The target was the protein MIX23 from an amphipod, or possibly one domain of it. Its site was a helical surface with a patch of arginine and lysine at one end and several nonpolar side chains toward the other.

Target sequence: MAARQVTNCEDVQYLLRNLRVVDDKIIYALNLATPTQSFRDAIDPAVKCKQLFEELAANYKERSQLLERCLEQTTTRLTELRSIDPSTDTSINNRIKSERSKVRELRNEIAIEEILRERGRKVFSERCFPHYRGYEGW

The starting design was a 91-residue minibinder: NDDDEEDELDEYADEFFRALYRMAVGDYSEESRREARRALRKIARLVRNENLREEFREILREFLFSVKGNPRLVRIVRRFMRAFKEEIDNQ

Structure prediction before any mutation:
Amino acid sequence: MAARQVTNCEDVQYLLRNLRVVDDKIIYALNLATPTQSFRDAIDPAVKCKQLFEELAANYKERSQLLERCLEQTTTRLTELRSIDPSTDTSINNRIKSERSKVRELRNEIAIEEILRERGRKVFSERCFPHYRGYEGW
Amino acid sequence: NDDDEEDELDEYADEFFRALYRMAVGDYSEESRREARRALRKIARLVRNENLREEFREILREFLFSVKGNPRLVRIVRRFMRAFKEEIDNQ
Repeated sequence: MAARQVTNCEDVQYLLRNLRVVDDKIIYALNLATPTQSFRDAIDPAVKCKQLFEELAANYKERSQLLERCLEQTTTRLTELRSIDPSTDTSINNRIKSERSKVRELRNEIAIEEILRERGRKVFSERCFPHYRGYEGW
Repeated sequence: NDDDEEDELDEYADEFFRALYRMAVGDYSEESRREARRALRKIARLVRNENLREEFREILREFLFSVKGNPRLVRIVRRFMRAFKEEIDNQ
């Protein structure tokens, strides 16, 4: 149901918001984790940190791949539109303007993804150091 | 105007917005501010062309609309819009 079913990149911002909710839940769960929670579940804190981080990193990778695919598709459509003589179709210039706006929006979403990655790394450094350090290269 | 100038405008606007995003997450360093101002100076040179100037105004309106749910980013954008006006007026 997630990013792999993107049938229309024009709704990517809506899809990203839904997918980002999963990341927020992972970060929230990590921030609320207490030592007694780990002890109660009989789960090694390093194992829990690893599981949550790998899920967060995988989600980020999937969103990044979605954004890269949509950026490529939108850029291709822009190139195709620019090959058309505007005098043959009065809507060409407006469509070019629309595709340029979509490219800018996609690049803004990529910048937001970098922000989310940095935030996630920081939270993991605060909650998982020193018993799990897999986030340090991310 | 030709497609190369439109692409340059879009590239420099992207550089500007990326610098603003960095500042919005707390990287409000001299380096981040320099990157934003450098992007604005490149834009200022392109918008000597009146058509590109109007296009950049539209790009800014679209960006502000898209980030209206982020008040910190809106405030940062507006602060740099004053710097941009000064840059344009000095040309």

Binder helix 1 ran along the site. Its Asp3, Glu6, Asp7 and Asp10 formed salt bridges among target Arg82, Arg100 and Arg104, while its Asp14, Arg18, Tyr21 and Val25 lay against the target from Arg107 to Ile115. Binder helix 3 added Glu55, Glu58, Ile59 and Glu62 beside the basic patch.

All structures and binding changes here came from computational prediction, not laboratory measurement. Each mutant was made from the best design so far, the current lead, and ranked against it.

Asp3Glu with Glu62Val ranked lower than the starting design. Binder Asp3 had paired with target Arg82, but the longer glutamate found no steady partner. Binder Glu62 had a hydrogen bond to target Ser101 and a salt bridge to Arg104, whereas valine merely rested against target Glu105. The pose shifted and other salt bridges broke, though neither mutation could be blamed alone.

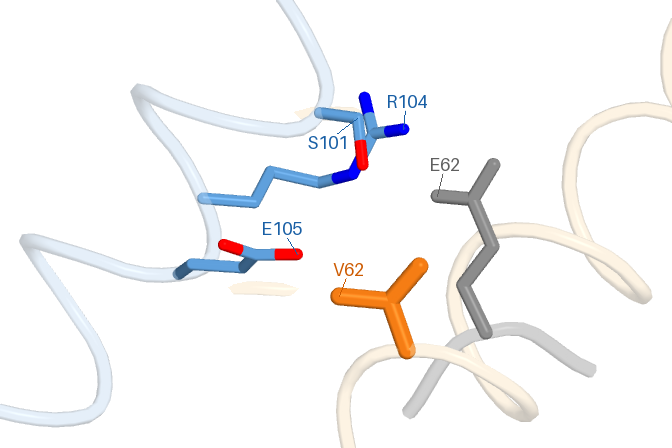
Glu62Val is shown with target Ser101, Arg104 and Glu105, with the old side chain gray, the new one orange and target residues blue. Dashes in these pictures mark polar contacts in a single prediction; the discussion ignores those that don't recur across predictions.

Glu58Lys, on helix 3, ranked far lower. The glutamate had formed a salt bridge with target Lys97, and the mutant could not be placed reliably on the target. A positive charge facing this basic patch probably cost more than the loss of the bridge itself.

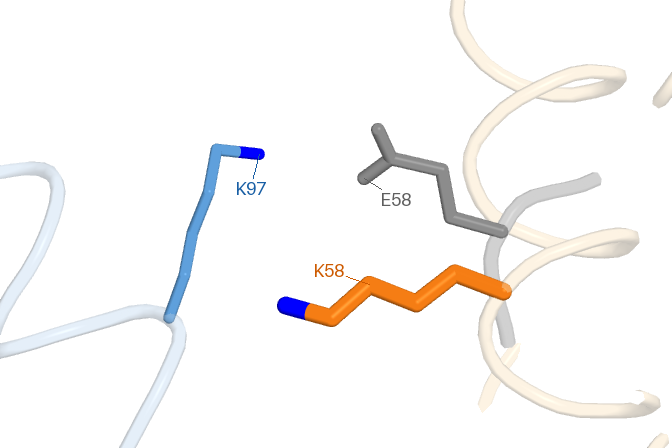
Glu58Lys is shown beside target Lys97.

Combining Asp3Gln and Ile59Leu sent the design far lower. Binder Asp3 had paired with target Arg82, and binder Ile59 had leaned on target Arg104. One mutation removed a charge and the other moved a side-chain branch, but with no dependable pose, the cause remained unclear.

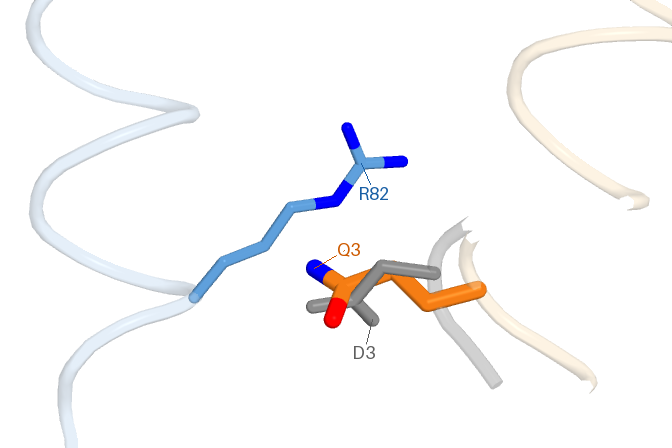
Asp3Gln is shown beside target Arg82.

Tyr21Asn with Glu62Gln ranked about level with the current lead. The binder's tyrosine had covered target Asn108, Ile112 and Ile115, while asparagine hydrogen-bonded to the first and still touched the second. Binder Gln62 hydrogen-bonded to target Ser101, Arg104 and Glu105. These bonds may have offset the salt bridges lost at binder positions 58 and 62.

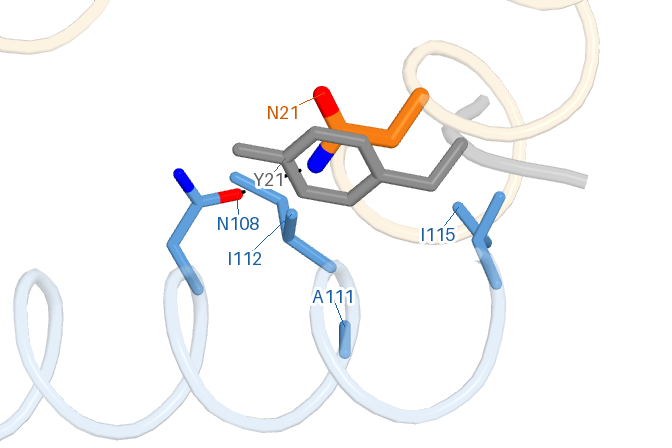
Tyr21Asn appears with target Asn108, Ile112 and Ile115.

Asp3Leu left the ranking essentially unchanged. Leucine still lay against target Arg82 but could not form the aspartate's salt bridge, which suggested that this charge near the binder's N-terminus was dispensable.

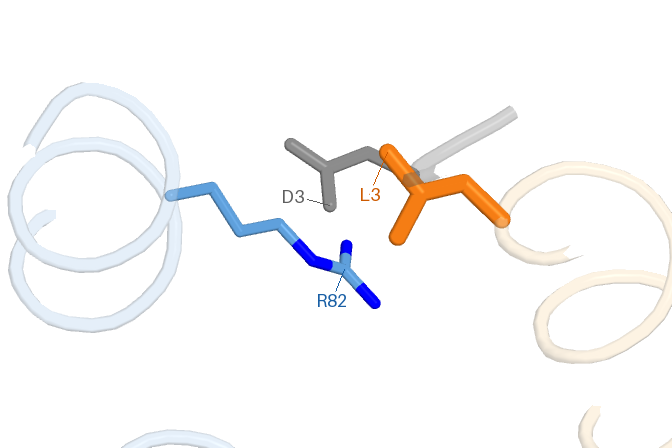
Asp3Leu appears beside target Arg82.

Val25Tyr ranked higher and became the current lead. At this end of helix 1, valine had reached only target Ile115, while tyrosine also lay against target Arg119. A longer side chain probably helped by covering more of the surface, since even arginine offers a hydrocarbon stem to pack against.

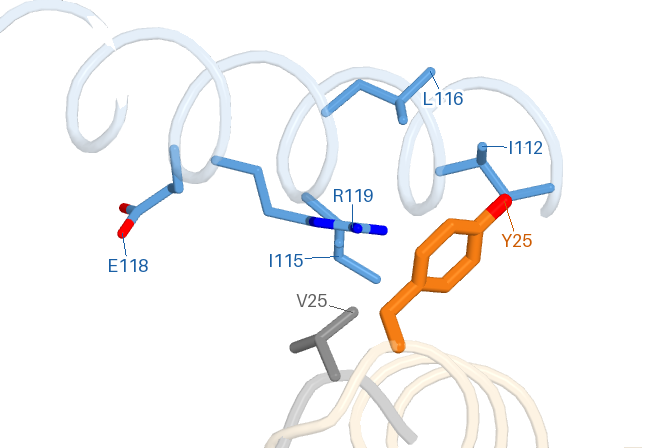
Val25Tyr is drawn among target Ile112, Ile115, Leu116, Glu118 and Arg119.

Glu55Ala ranked lower than this new lead. The helix 3 glutamate had formed a salt bridge with target Arg100, and the short, neutral alanine made no lasting contact. The bridge appeared useful, at least in this version of the binder.

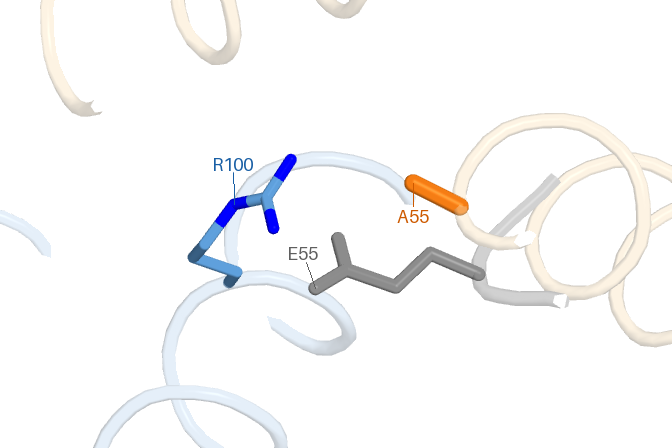
Glu55Ala is drawn beside target Arg100.

Phe17His together with Arg18Tyr made little difference to the ranking. Binder position 17 went from grazing target Asn108 to grazing Arg104 as well. Binder Tyr18 kept the arginine's contact with target Ala111 and added Ile115, but the extra packing brought the pair no net gain.

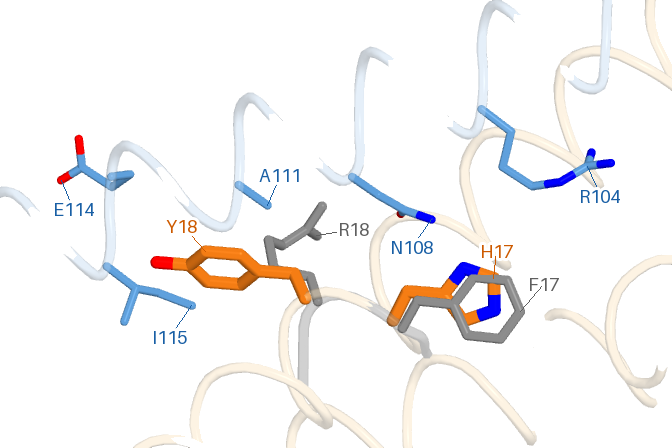
Phe17His and Arg18Tyr are shown with target Arg104, Asn108, Ala111 and Ile115.

The mutant carrying Tyr25Lys and Ile59Phe ranked far lower. Binder Tyr25 had covered target Ile115 and Arg119, and binder Ile59 had met target Arg104, but no trustworthy pose remained. Lysine may have been a poor match for a nonpolar patch bordered by arginine, or phenylalanine may have crowded the interface at helix 3.

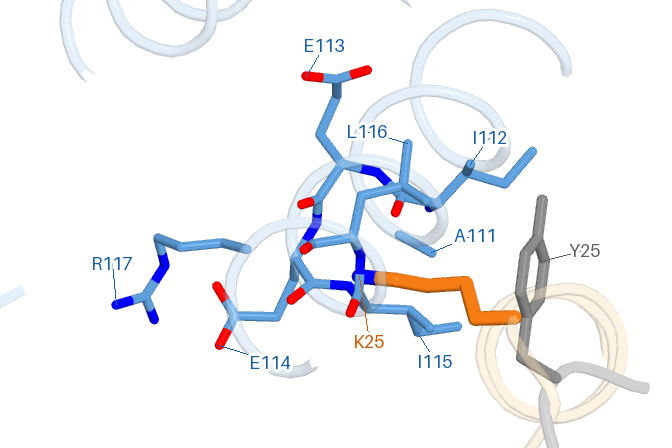
Tyr25Lys is overlaid on the earlier design's pose, near target Ile112, Ile115 and Leu116.

Tyr21Ile with Leu46Val ranked higher, and both were carried forward. Isoleucine kept the tyrosine's contacts with target Asn108 and Ile112, while position 46, on binder helix 2, had no steady target contact before or after. Elsewhere, binder Tyr25 gained target Ile112 and binder Phe63 reached target Asn108, although binder Asp3 lost its packing against target Arg82. Smaller side chains may have let their neighbours settle closer, but the credit could not be divided between them.

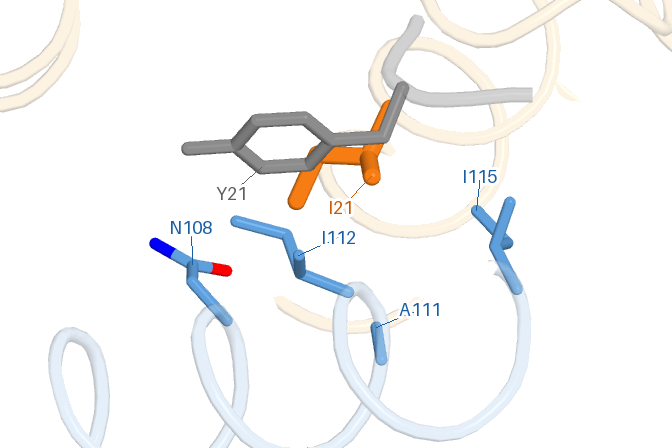
Tyr21Ile is shown with target Asn108, Ala111, Ile112 and Ile115.

With Glu6Ala and Asp7Glu, the ranking held steady. Binder Glu6 had bridged to target Arg82 and Arg100, and binder Asp7 to target Arg82, whereas their replacements only brushed these arginines. The remaining acidic residues may have been enough to complement the basic patch.

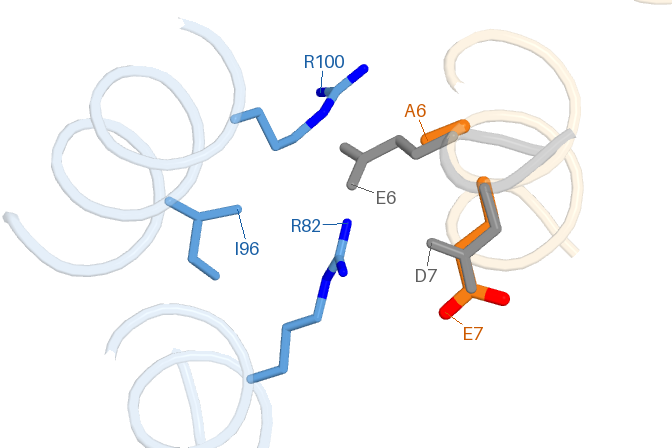
Glu6Ala and Asp7Glu appear with target Arg82, Ile96 and Arg100.

Leu9Thr, in helix 1, ranked far lower. Leucine had only grazed target Arg100 and threonine made no stable contact, yet the binder adopted a different pose. Direct contacts did not explain so large a drop. Threonine is smaller, more polar and less favorable in helices, so it may have weakened the structure supporting the binding face.

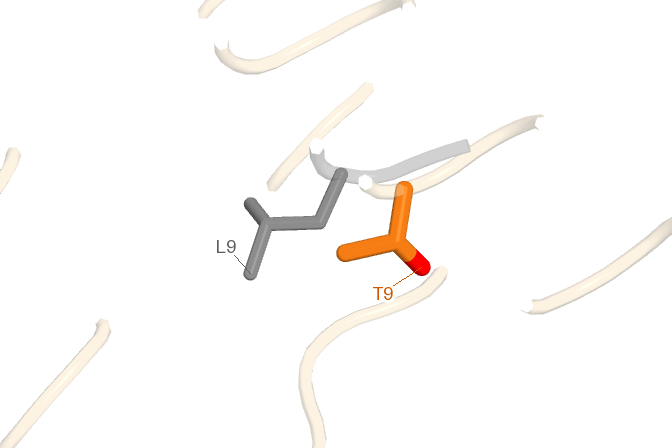
Leu9Thr is shown with the earlier binder overlaid on the mutant's pose.

Tyr25Phe ranked alongside the current lead. The ring still covered target Ile112 and Ile115, and a backbone hydrogen bond formed with target Arg119. The tyrosine hydroxyl therefore seemed unnecessary.

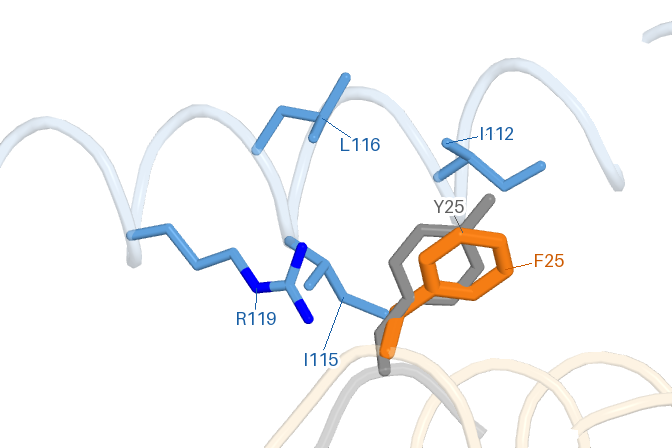
Tyr25Phe is drawn with target Ile112, Ile115, Leu116 and Arg119.

Tyr25Met produced no clear change in rank. Methionine retained the contacts with target Ile112 and Ile115, extended to Leu116 and Arg119, and made a backbone hydrogen bond to the latter. The position seemed to need a large, mostly nonpolar side chain, aromatic or not. Tyrosine stayed in the current lead.

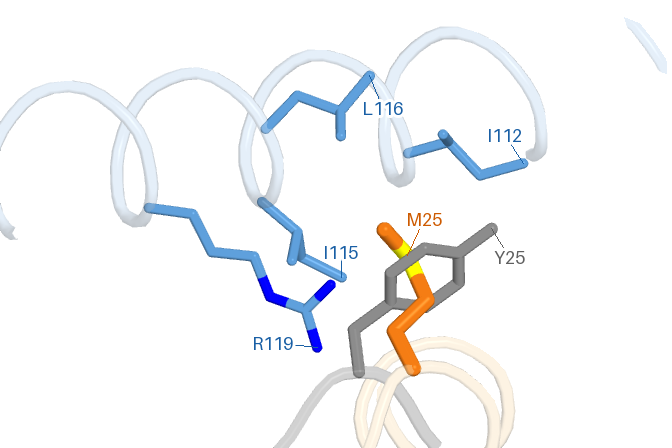
Tyr25Met is drawn with target Ile112, Ile115, Leu116 and Arg119.

Glu58Asn ranked about the same as the current lead. The salt bridge to target Lys97 disappeared, while new ones joined binder Asp14 to target Arg107 and binder Arg22 to target Glu118. Set beside Glu58Lys, this suggested that the position tolerated a neutral residue much better than a positive one.

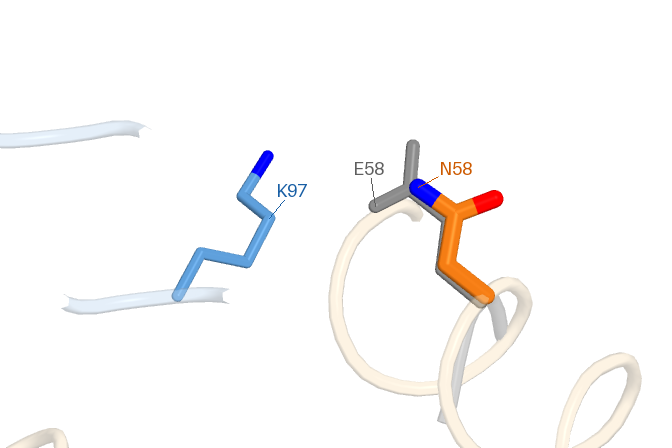
Glu58Asn is shown beside target Lys97.

Pairing Leu9Arg with Glu58Asn gave a far lower rank. Neither new side chain held a target contact, the pose shifted, and binder Glu6, Asp7 and Asp10 each lost a salt bridge. Binder Arg78 also came near the like-charged target Arg20. Because Glu58Asn alone had been tolerated, Leu9Arg was the likely cause, again pointing to a need for nonpolar bulk there.

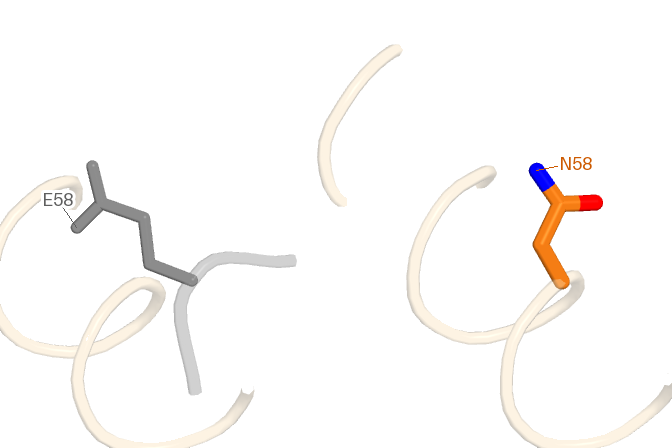
Glu58Asn is shown with the earlier binder overlaid on the mutant's pose.

Glu6Arg with Ile59Leu ranked far lower. Leucine preserved the isoleucine's packing against target Arg104, but binder position 6 traded salt bridges with target Arg82 and Arg100 for a positive charge next to Arg100. Repulsion was a plausible cause, since alanine had been tolerated there in another pair. Still, Ile59Leu was never tested alone and could have contributed.

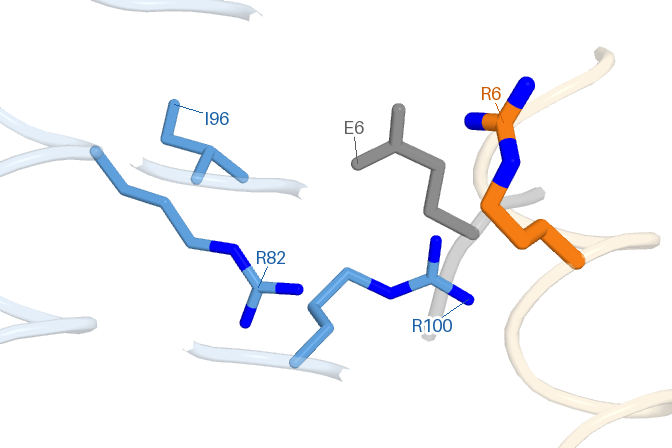
Glu6Arg appears with target Arg82, Ile96 and Arg100.

Asp14Gly plus Glu55Ala came out roughly even with the current lead. Glycine gave up the packing against target Arg107, and alanine the salt bridge to target Arg100. Binder Asp3, Asp10 and Phe17 gained packing, while binder Ile21 and Tyr25 lost some. Glu55Ala alone had lowered an earlier lead, so its cost apparently depended on the surrounding sequence.

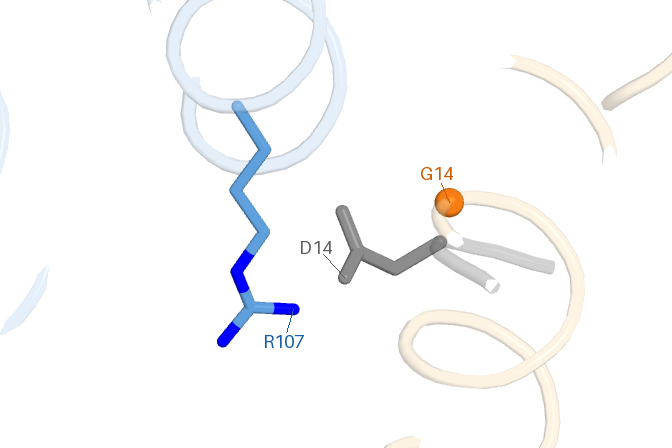
Asp14Gly appears beside target Arg107.

Leu9Phe with Asp14Asn ranked higher, and both were kept. Like the residues they replaced, phenylalanine grazed target Arg100 and asparagine lay against target Arg107. Elsewhere, binder Arg22 gained a salt bridge to target Glu118, binder Tyr25 a backbone hydrogen bond to target Arg119, and binder Asp3 packing against target Arg82. Binder Asp10 and Glu62 lost their bridges to target Arg104, and Glu62 its bond to target Ser101. The gain may have come from a subtle reseating of helix 1, though neither mutation was isolated.

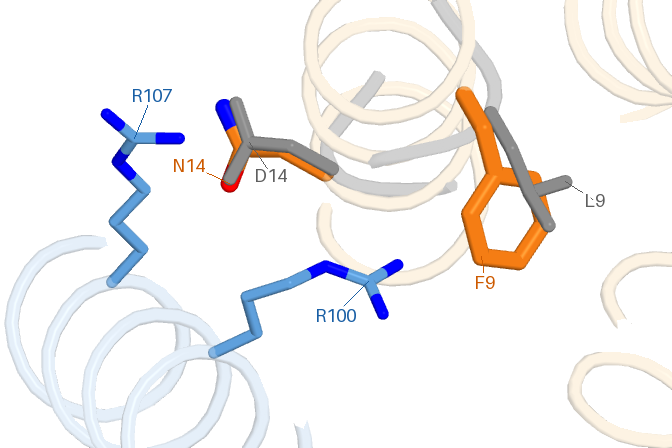
Leu9Phe and Asp14Asn are shown with target Arg100 and Arg107.

That mutant was the best design overall. It carried Leu9Phe, Asp14Asn, Tyr21Ile, Val25Tyr and Leu46Val, ranked far higher than the start, and had a confidently predicted interface.

Final sequence: NDDDEEDEFDEYANEFFRALIRMAYGDYSEESRREARRALRKIARVVRNENLREEFREILREFLFSVKGNPRLVRIVRRFMRAFKEEIDNQ

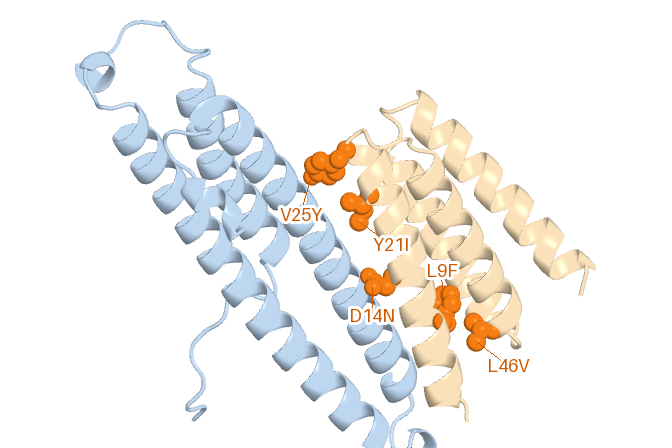
The final complex is shown with the target pale blue, the binder pale orange and the side chains that differ from the start as orange spheres.

The predictions favored a binder that met the target's basic patch with an acidic face. Binder Asp3, Glu6, Asp7, Asp10 and Glu55 supplied the final salt bridges to target Arg82 and Arg100. Several acidic residues could be neutralized without a clear penalty, but mutants with a positive charge at binder position 6 or 58 ranked far lower.

At the other end of the site, they favored a large, mostly nonpolar residue at binder position 25, where tyrosine, phenylalanine and methionine served about equally against target Ile112 and Ile115. Nearby, binder Arg22 paired with target Glu118. In the middle, binder Asn14 and Ile21 lay against target Arg107 and Asn108, respectively, although each had arrived with a second mutation. Binder Ile59, against target Arg104, was safest left alone, since every pair that changed it ranked far lower.

Binder position 9 did best with leucine or phenylalanine despite hardly meeting the target. For predicted binding, the changes to avoid were a polar or charged residue there, added positive charge facing the basic patch, and a short side chain, or possibly lysine, at binder position 25.